# An antibody Fv against the strands of a ParB C-terminal domain-containing protein

The target is an Actinomycetes protein annotated as a centromere-binding protein ParB C-terminal domain-containing protein. The site lies mostly on its β-strands.

Target sequence: MAYFRVRMTDGSVRTQKALRMRTDAHNLYLEDRTAGAWRPVLERSLHEVEQLQRRFTENNGNWVWGPEPLPAPSSGTEA

Starting Fv: VH: EVQLQESGPSLVKPSQTLSLTCSVTGDSITRSSQSWIRKFPGNKLEYMGYINENGSAGYHPSLKSRISITRDTSKNQHYLQLSSVTTEDTATYYCANESTYYWGEGTLVTVSA VL: DIVLTQSPATLSVTPGDSVSLSCRASQSIDDFLHWYQQKSHESPRLLIKYASSLESGIPSRFSGSGSGTDFTLSINSVETEDFGMYFCQQVIETPLTFGGGTKLEIK

Predicted starting complex, target first:
Amino acid sequence: MAYFRVRMTDGSVRTQKALRMRTDAHNLYLEDRTAGAWRPVLERSLHEVEQLQRRFTENNGNWVWGPEPLPAPSSGTEA
Amino acid sequence: EVQLQESGPSLVKPSQTLSLTCSVTGDSITRSSQSWIRKFPGNKLEYMGYINENGSAGYHPSLKSRISITRDTSKNQHYLQLSSVTTEDTATYYCANESTYYWGEGTLVTVSA
Amino acid sequence: DIVLTQSPATLSVTPGDSVSLSCRASQSIDDFLHWYQQKSHESPRLLIKYASSLESGIPSRFSGSGSGTDFTLSINSVETEDFGMYFCQQVIETPLTFGGGTKLEIK
Repeated sequence: MAYFRVRMTDGSVRTQKALRMRTDAHNLYLEDRTAGAWRPVLERSLHEVEQLQRRFTENNGNWVWGPEPLPAPSSGTEA
Repeated sequence: EVQLQESGPSLVKPSQTLSLTCSVTGDSITRSSQSWIRKFPGNKLEYMGYINENGSAGYHPSLKSRISITRDTSKNQHYLQLSSVTTEDTATYYCANESTYYWGEGTLVTVSA
Repeated sequence: DIVLTQSPATLSVTPGDSVSLSCRASQSIDDFLHWYQQKSHESPRLLIKYASSLESGIPSRFSGSGSGTDFTLSINSVETEDFGMYFCQQVIETPLTFGGGTKLEIK
């Protein structure tokens, strides 16, 4: 389970736990796995996403937010 | 060790613009989001807004029409401007770092005629 | 906006007592909740992040629990240095919001 932080072009920010992130032509998805299927827990229009971050653990155990690149587009059906 | 210090006038007249500076030492303001929070009489805290690592800002919707948060990375400072103040803006103003969770000492700003 | 309701507003205790402070969210915030302490004439100090993770340098008598909408800060065997205000803050979405606080005071 990873922690993601999504900032929108209007300045709003949402933090979300998810197992993975994917995109298609129009949207960013943050997804969990439920009953053997990937299920979106957050969905945002790509053109409205300004910044994407993931929480990392430093060697001293502290948590920091670092940049997260957009993943290559996918169908969302992979295991 | 990261230290934050608020500075600016302690008394502002209604309708004027409140201007505060946050001076940061011990880390660069470009490494994380920086924010402004105020504490009203009666201990109510309000998150006013932030300026992120790349200089983009976001604001509380109730303040959006009269707030501005900016920065000068060469001075390692960020700034709060709040226009058209009223006595309801009387509060202690804090700056804070969103990564280390350190807050400045706070500065009391009184809005009165 | 997500409203955080803290209770009780004031908690009067004797050093050595164990106490629990409540924070309730108006909607699920998962574990995206921080706890702060603010003593008289001091800046807020982070105690607990993400509902249950103790911040480095904070005494182990502090602990946090809960997820979703109901959260608890526990202090096992209150010490004289613990008196002051305690605030919860949700960090799931902007505008970030704080609870109204609980004042922990000597009986």

Binder residues carry H: (heavy chain) or L: (light chain), and target residues have no prefix. Numbering is sequential along each chain. All structures and outcomes here are computational predictions, and real binding may differ.

At the start, CDR-H2 meets R7, G11, V13, Q51 and Q53, while CDR-L3 runs along V13 to T15. CDR-L1 covers Y3 and T15 to K17, and CDR-L2 reaches Y3 and W63. Each round modifies the current lead and is compared with it.

## The heavy chain around R7 and Q51

Round 1 makes H:N52→W + H:S56→G in CDR-H2, and the result outperforms the starting design in silico. The old side chains hydrogen-bond to Q51 and R7, respectively. The tryptophan spreads across R5, R7, V13, Q51 and Q53, while the glycine only grazes R7. A broad ring plausibly suits these mostly long side chains, and glycine may give it room. Hydrogen bonds also appear from H:N54 to Q51 and from the L:V91 backbone to T15. Both changes are kept.

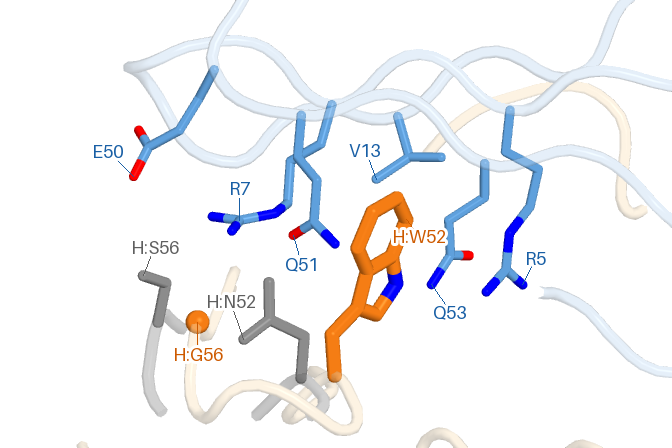
H:N52→W + H:S56→G beside R5, R7, V13, Q51 and Q53, with old side chains gray, new ones orange and target residues blue. Only one of the repeated predictions is pictured each time, with dashes for its possible hydrogen bonds; the discussion ignores those that don't recur across predictions.

In round 2, H:Y50→D + L:E93→L underperforms the current lead in silico and is dropped. In CDR-H2, the tyrosine rests on R7 and V13 and hydrogen-bonds to the G11 backbone, whereas aspartate offers only a salt bridge to R7. In CDR-L3, leucine stays against R14 but gives up the glutamate's salt bridge. Either loss could be responsible.

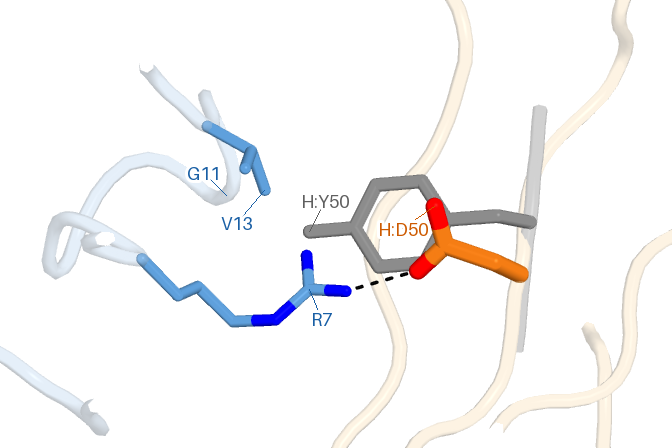
H:Y50→D with R7, G11 and V13.

With H:N54→D + H:S99→D, round 3 outperforms the current lead in silico. H:D54 retains the hydrogen bond to Q51 and adds a salt bridge to R7. In CDR-H3, a serine that merely brushes W63 becomes an aspartate that lies against V64 and hydrogen-bonds to the W65 backbone. H:S33 gains a hydrogen bond to R5. Charge pairing and the wider footprint may both help, and both changes carry forward.

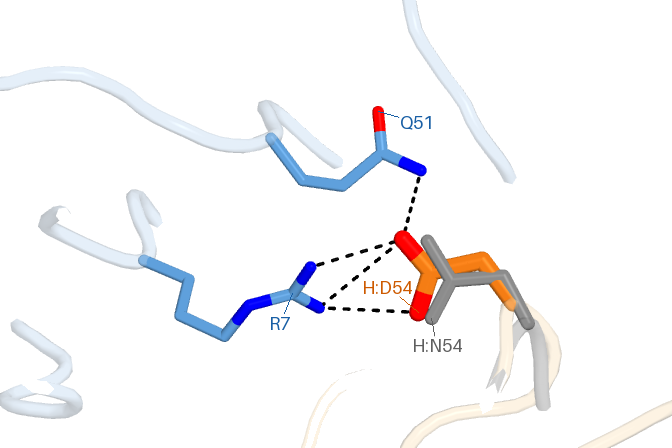
H:N54→D with R7 and Q51.

Round 4, H:D54→Y + L:I92→P, underperforms by a wide margin in silico and is discarded. Tyrosine leans on Q51 without the aspartate's salt bridge or hydrogen bond. In CDR-L3, proline preserves backbone bonding to T15 but loses the isoleucine's contact with R14. H:W52 also comes away from R5 and V13, and new hydrogen bonds to R7 from H:Y50 and the H:A57 backbone apparently fail to compensate.

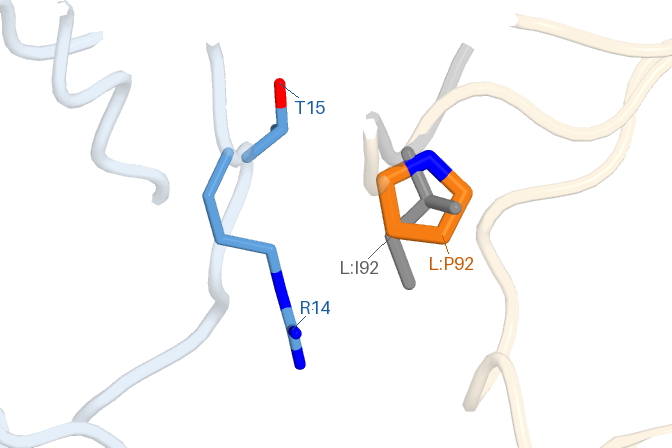
L:I92→P with R14 and T15.

## CDR-H2 near R5 and CDR-L2 near W63

Round 5 tries H:W52→N + L:S53→T, which underperforms sharply in silico and is not kept. Threonine in CDR-L2 sits on W63 as serine does. The asparagine, however, only skims R7 and Q51, so the lost ring coverage is the likelier cause. The hydrogen bonds from H:S33 to R5 and H:D54 to Q51 vanish too.

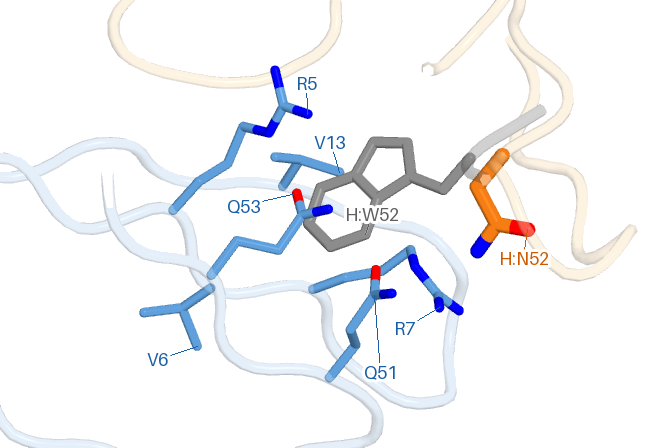
H:W52→N with R5, R7, V13, Q51 and Q53.

H:W52→F + L:S53→T, in round 6, underperforms in silico, and the current lead stands. Threonine again rests on W63. Phenylalanine covers R5, R7, V13 and Q53 but misses Q51, which also loses its bond to H:D54. Since rounds 5 and 6 differ only at H:52, the milder setback suggests that a smaller ring does part of the tryptophan's job.

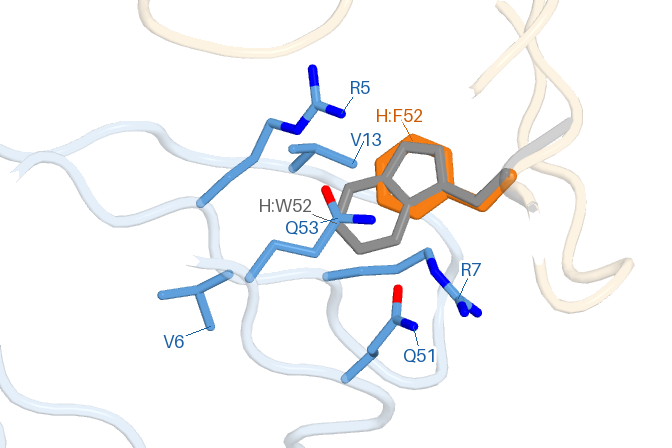
H:W52→F with R5, R7, V13, Q51 and Q53.

## The strand from G11 to T15

Round 7 pairs H:G58→L + L:T94→V, underperforms heavily in silico and is set aside. In CDR-H2, glycine hardly reaches G11, whereas leucine presses on R7, G11 and V13. H:Y50 loses those same partners, which suggests that leucine crowds it out. In CDR-L3, valine keeps the packing and backbone pairing with V13 but lacks the hydroxyl that bonds to that residue's backbone.

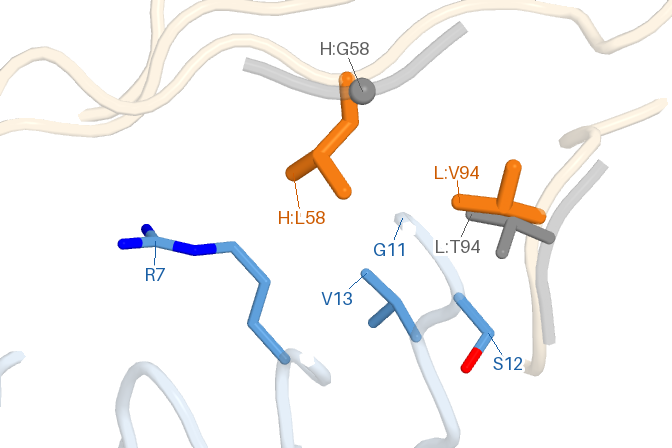
H:G58→L + L:T94→V with R7, G11, S12 and V13.

The round 8 design, H:D99→W + L:I92→Q, underperforms in silico and goes no further. Tryptophan settles on R5 and V13, abandoning the aspartate's contacts with V64 and W65, and H:S33 loses its bond to R5. Glutamine matches the isoleucine's contacts with R14 and T15, so the bulky heavy-chain change is the likelier cause.

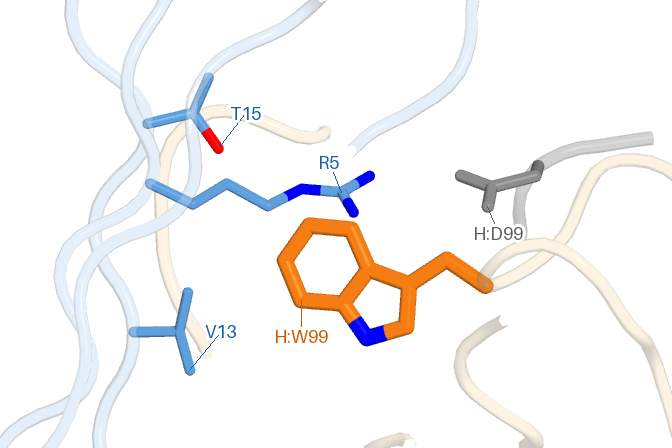
H:D99→W with R5, V13 and T15, the old binder overlaid on the new pose.

In round 9, H:G56→N + L:T94→W underperforms in silico, so neither change stays. Asparagine makes fuller contact with R7 than glycine does. Tryptophan covers S12 and V13 and keeps the backbone pairing, but the threonine's hydroxyl bond is gone and L:E93 no longer lies against R14. The added surface seems not to repay these losses.

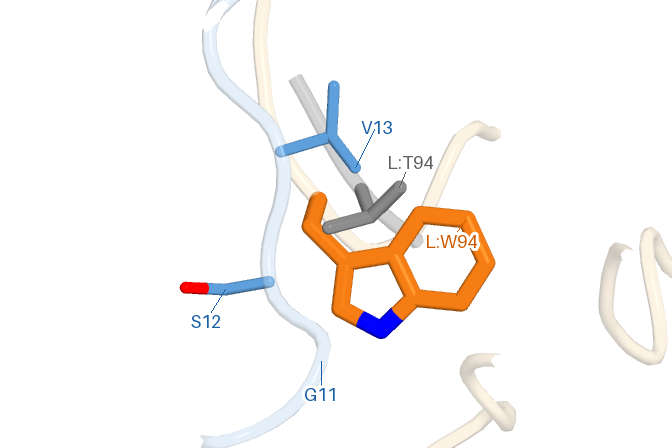
L:T94→W with G11, S12 and V13.

## The Y3 and K17 patch and its neighbors

Round 10, L:F32→L + L:I92→Q, comes out about level in silico, leaving the current lead in place. In CDR-L1, leucine holds Y3 and T15 but lacks the phenylalanine's reach to Q16 and K17. L:D30 loses its salt bridge to K17, while L:D31 gains packing against Y3. Glutamine again preserves the R14 and T15 contacts. The K17 edge appears tolerant.

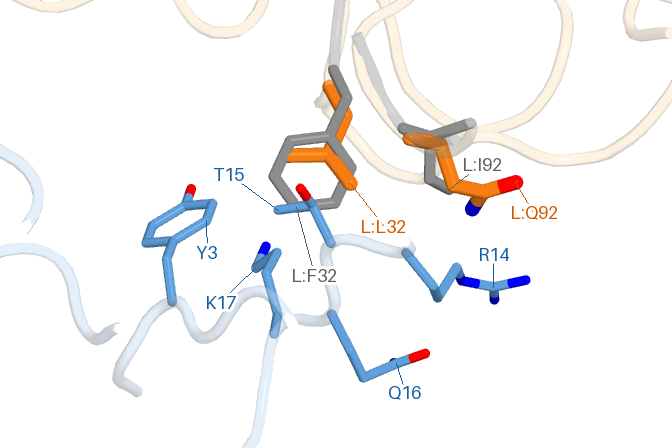
L:F32→L + L:I92→Q with Y3, R14, T15, Q16 and K17.

With H:W52→F + L:I92→L, round 11 greatly underperforms in silico and is dropped. Of the tryptophan's partners, phenylalanine now retains only R7 and V13, and H:S33 releases R5. Leucine meets R14 and T15 as isoleucine does. The ring covers less than in round 6, which may explain the larger setback, though the contacts do not show why it sits differently.

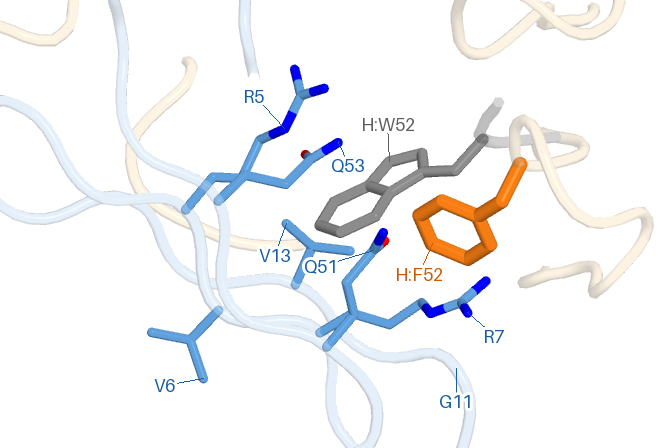
H:W52→F with R5, R7, G11, V13, Q51 and Q53.

Round 12 makes L:F32→Q + L:Y50→D, which roughly ties the current lead in silico and is not adopted. Glutamine keeps Y3 and T15 but lets go of Q16 and K17. In CDR-L2, aspartate stays on W63 and trades the tyrosine's Y3 contact for a salt bridge to R55. That pairing may offset the losses, which include the links from L:D30 to K17, L:V91 to T15 and H:D99 to V64.

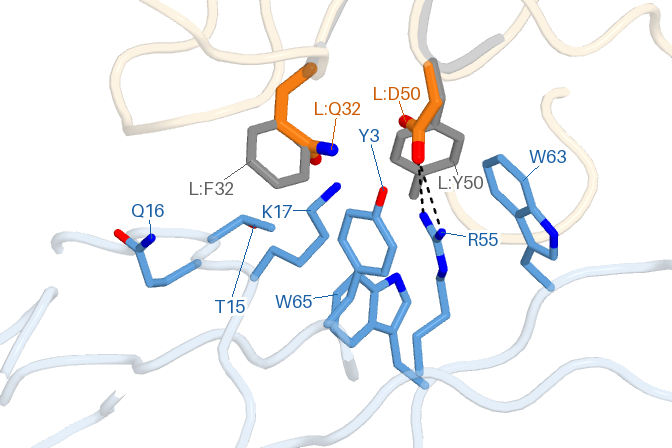
L:F32→Q + L:Y50→D with Y3, T15, Q16, K17, R55 and W63.

## CDR-H3 and the light-chain flank

H:E98→W + L:D30→W, in round 13, underperforms severely in silico and is discarded. Both changes replace a salt bridge with packing: H:W98 lies on R5 and V13, and L:W30 on K17. H:D99 takes over the pairing with R5 but leaves V64. Rounds 10 and 12 lose the L:D30 bridge without evident cost, which points toward H:98, although bulk at L:30 could also hurt.

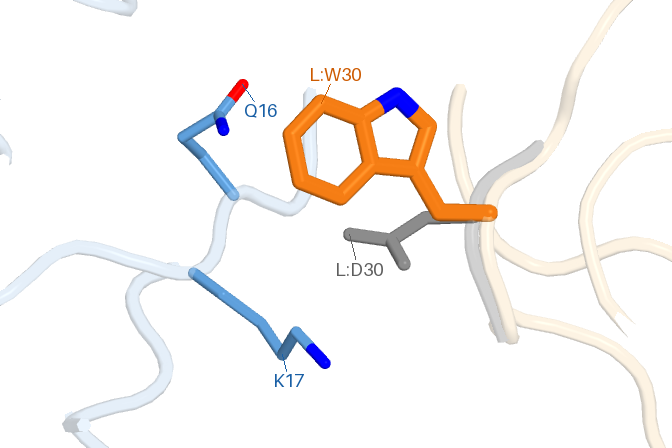
L:D30→W with Q16 and K17.

In round 14, H:D99→Q + L:Y50→S performs about the same in silico, and the current lead remains. Glutamine keeps V64 without the bond to the W65 backbone, serine keeps W63 without Y3, and H:S33 loses its bond to R5. None of these lost contacts seems essential.

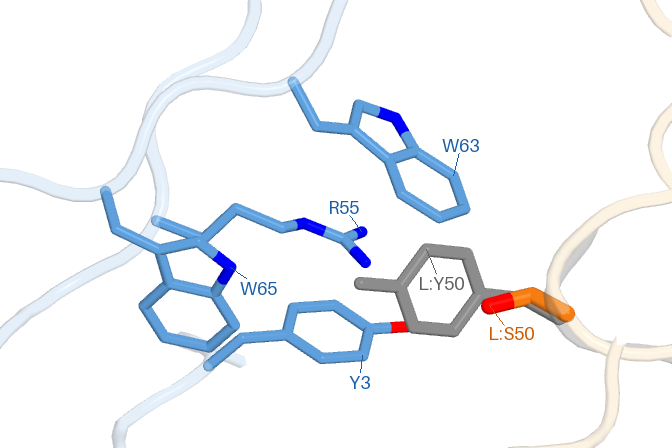
L:Y50→S with Y3, R55, W63 and W65.

## The base of CDR-H2 and the light-chain rim

Round 15, H:Y50→S + L:F32→Y, underperforms by a large margin in silico and is not kept. Serine makes no lasting target contact, forfeiting R7, V13 and the G11 backbone. L:Y32 retains all the phenylalanine's contacts and adds a hydrogen bond to the K17 backbone, so the missing heavy-chain ring is the probable cause.

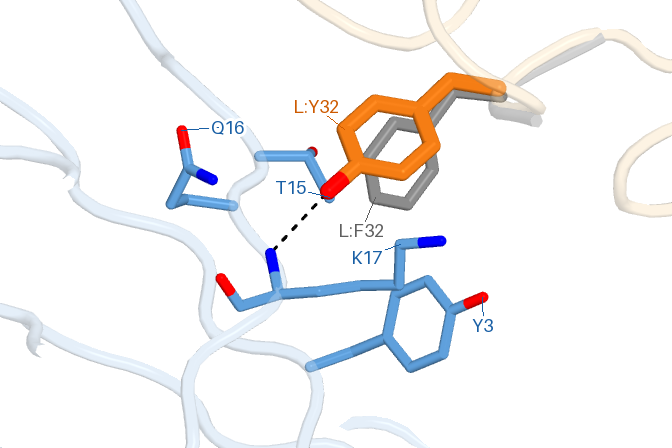
L:F32→Y with Y3, T15, Q16 and K17.

Round 16 combines H:Y50→N + L:K49→E, strongly underperforms in silico and is dropped. Asparagine holds none of the tyrosine's contacts, H:W52 slips off Q51 and Q53, and H:D54 ends up near the like-charged target residue E50. The framework glutamate touches W63 as lysine does. H:Y50 may therefore help seat the whole loop, though the charge reversal is not tested alone.

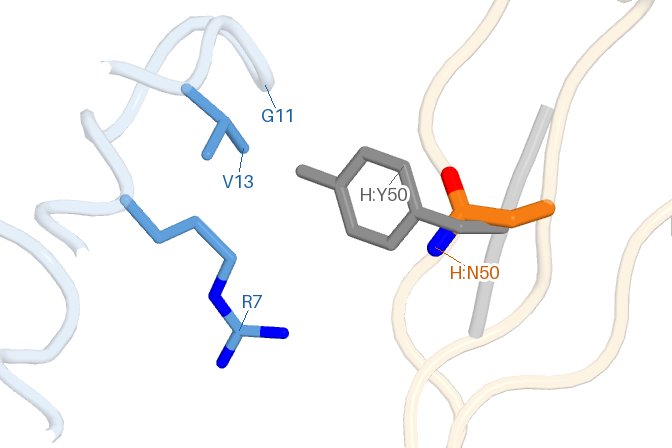
H:Y50→N with R7, G11 and V13.

## The whole interface

The best design comes from round 3 and carries H:N52→W + H:N54→D + H:S56→G + H:S99→D. It far outperforms the starting design in silico, and its interface is predicted with confidence.

Final Fv: VH: EVQLQESGPSLVKPSQTLSLTCSVTGDSITRSSQSWIRKFPGNKLEYMGYIWEDGGAGYHPSLKSRISITRDTSKNQHYLQLSSVTTEDTATYYCANEDTYYWGEGTLVTVSA VL: DIVLTQSPATLSVTPGDSVSLSCRASQSIDDFLHWYQQKSHESPRLLIKYASSLESGIPSRFSGSGSGTDFTLSINSVETEDFGMYFCQQVIETPLTFGGGTKLEIK

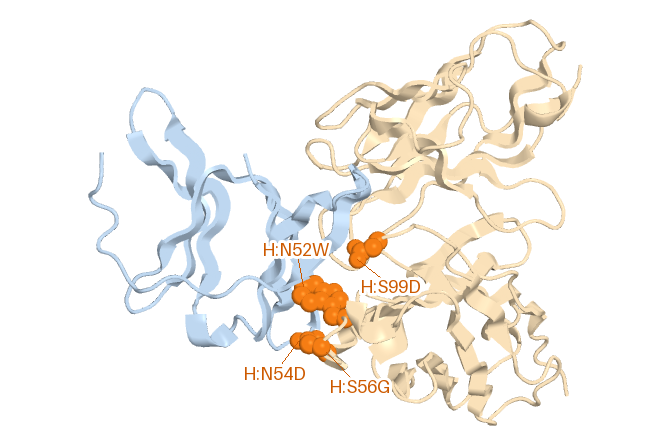
The final complex, with the target pale blue, the binder pale orange and side chains that differ from the start as orange spheres.

The predictions favor aromatic cover over R5, R7 and V13, supplied by tyrosine at H:50 and tryptophan at H:52. Around it they favor acids facing the target's arginines: H:D54 at R7, H:E98 at R5 and L:E93 at R14. CDR-L3 pairs backbone to backbone with V13 and T15, with threonine at L:94 adding a hydroxyl bond. The favored design also has glycines at H:56 and H:58 and aspartate at H:99, where glutamine appears tolerated. Because the changes come in pairs, most single-position preferences are inferences.

L:32 and L:50 appear to accept smaller or polar side chains, and L:92 glutamine, with no predicted gain. The predictions argue against shrinking the rings at H:50 or H:52, crowding H:Y50 from H:58, placing tryptophan at H:99 or L:94, and trading the arginine-facing acids for hydrophobic or aromatic bulk.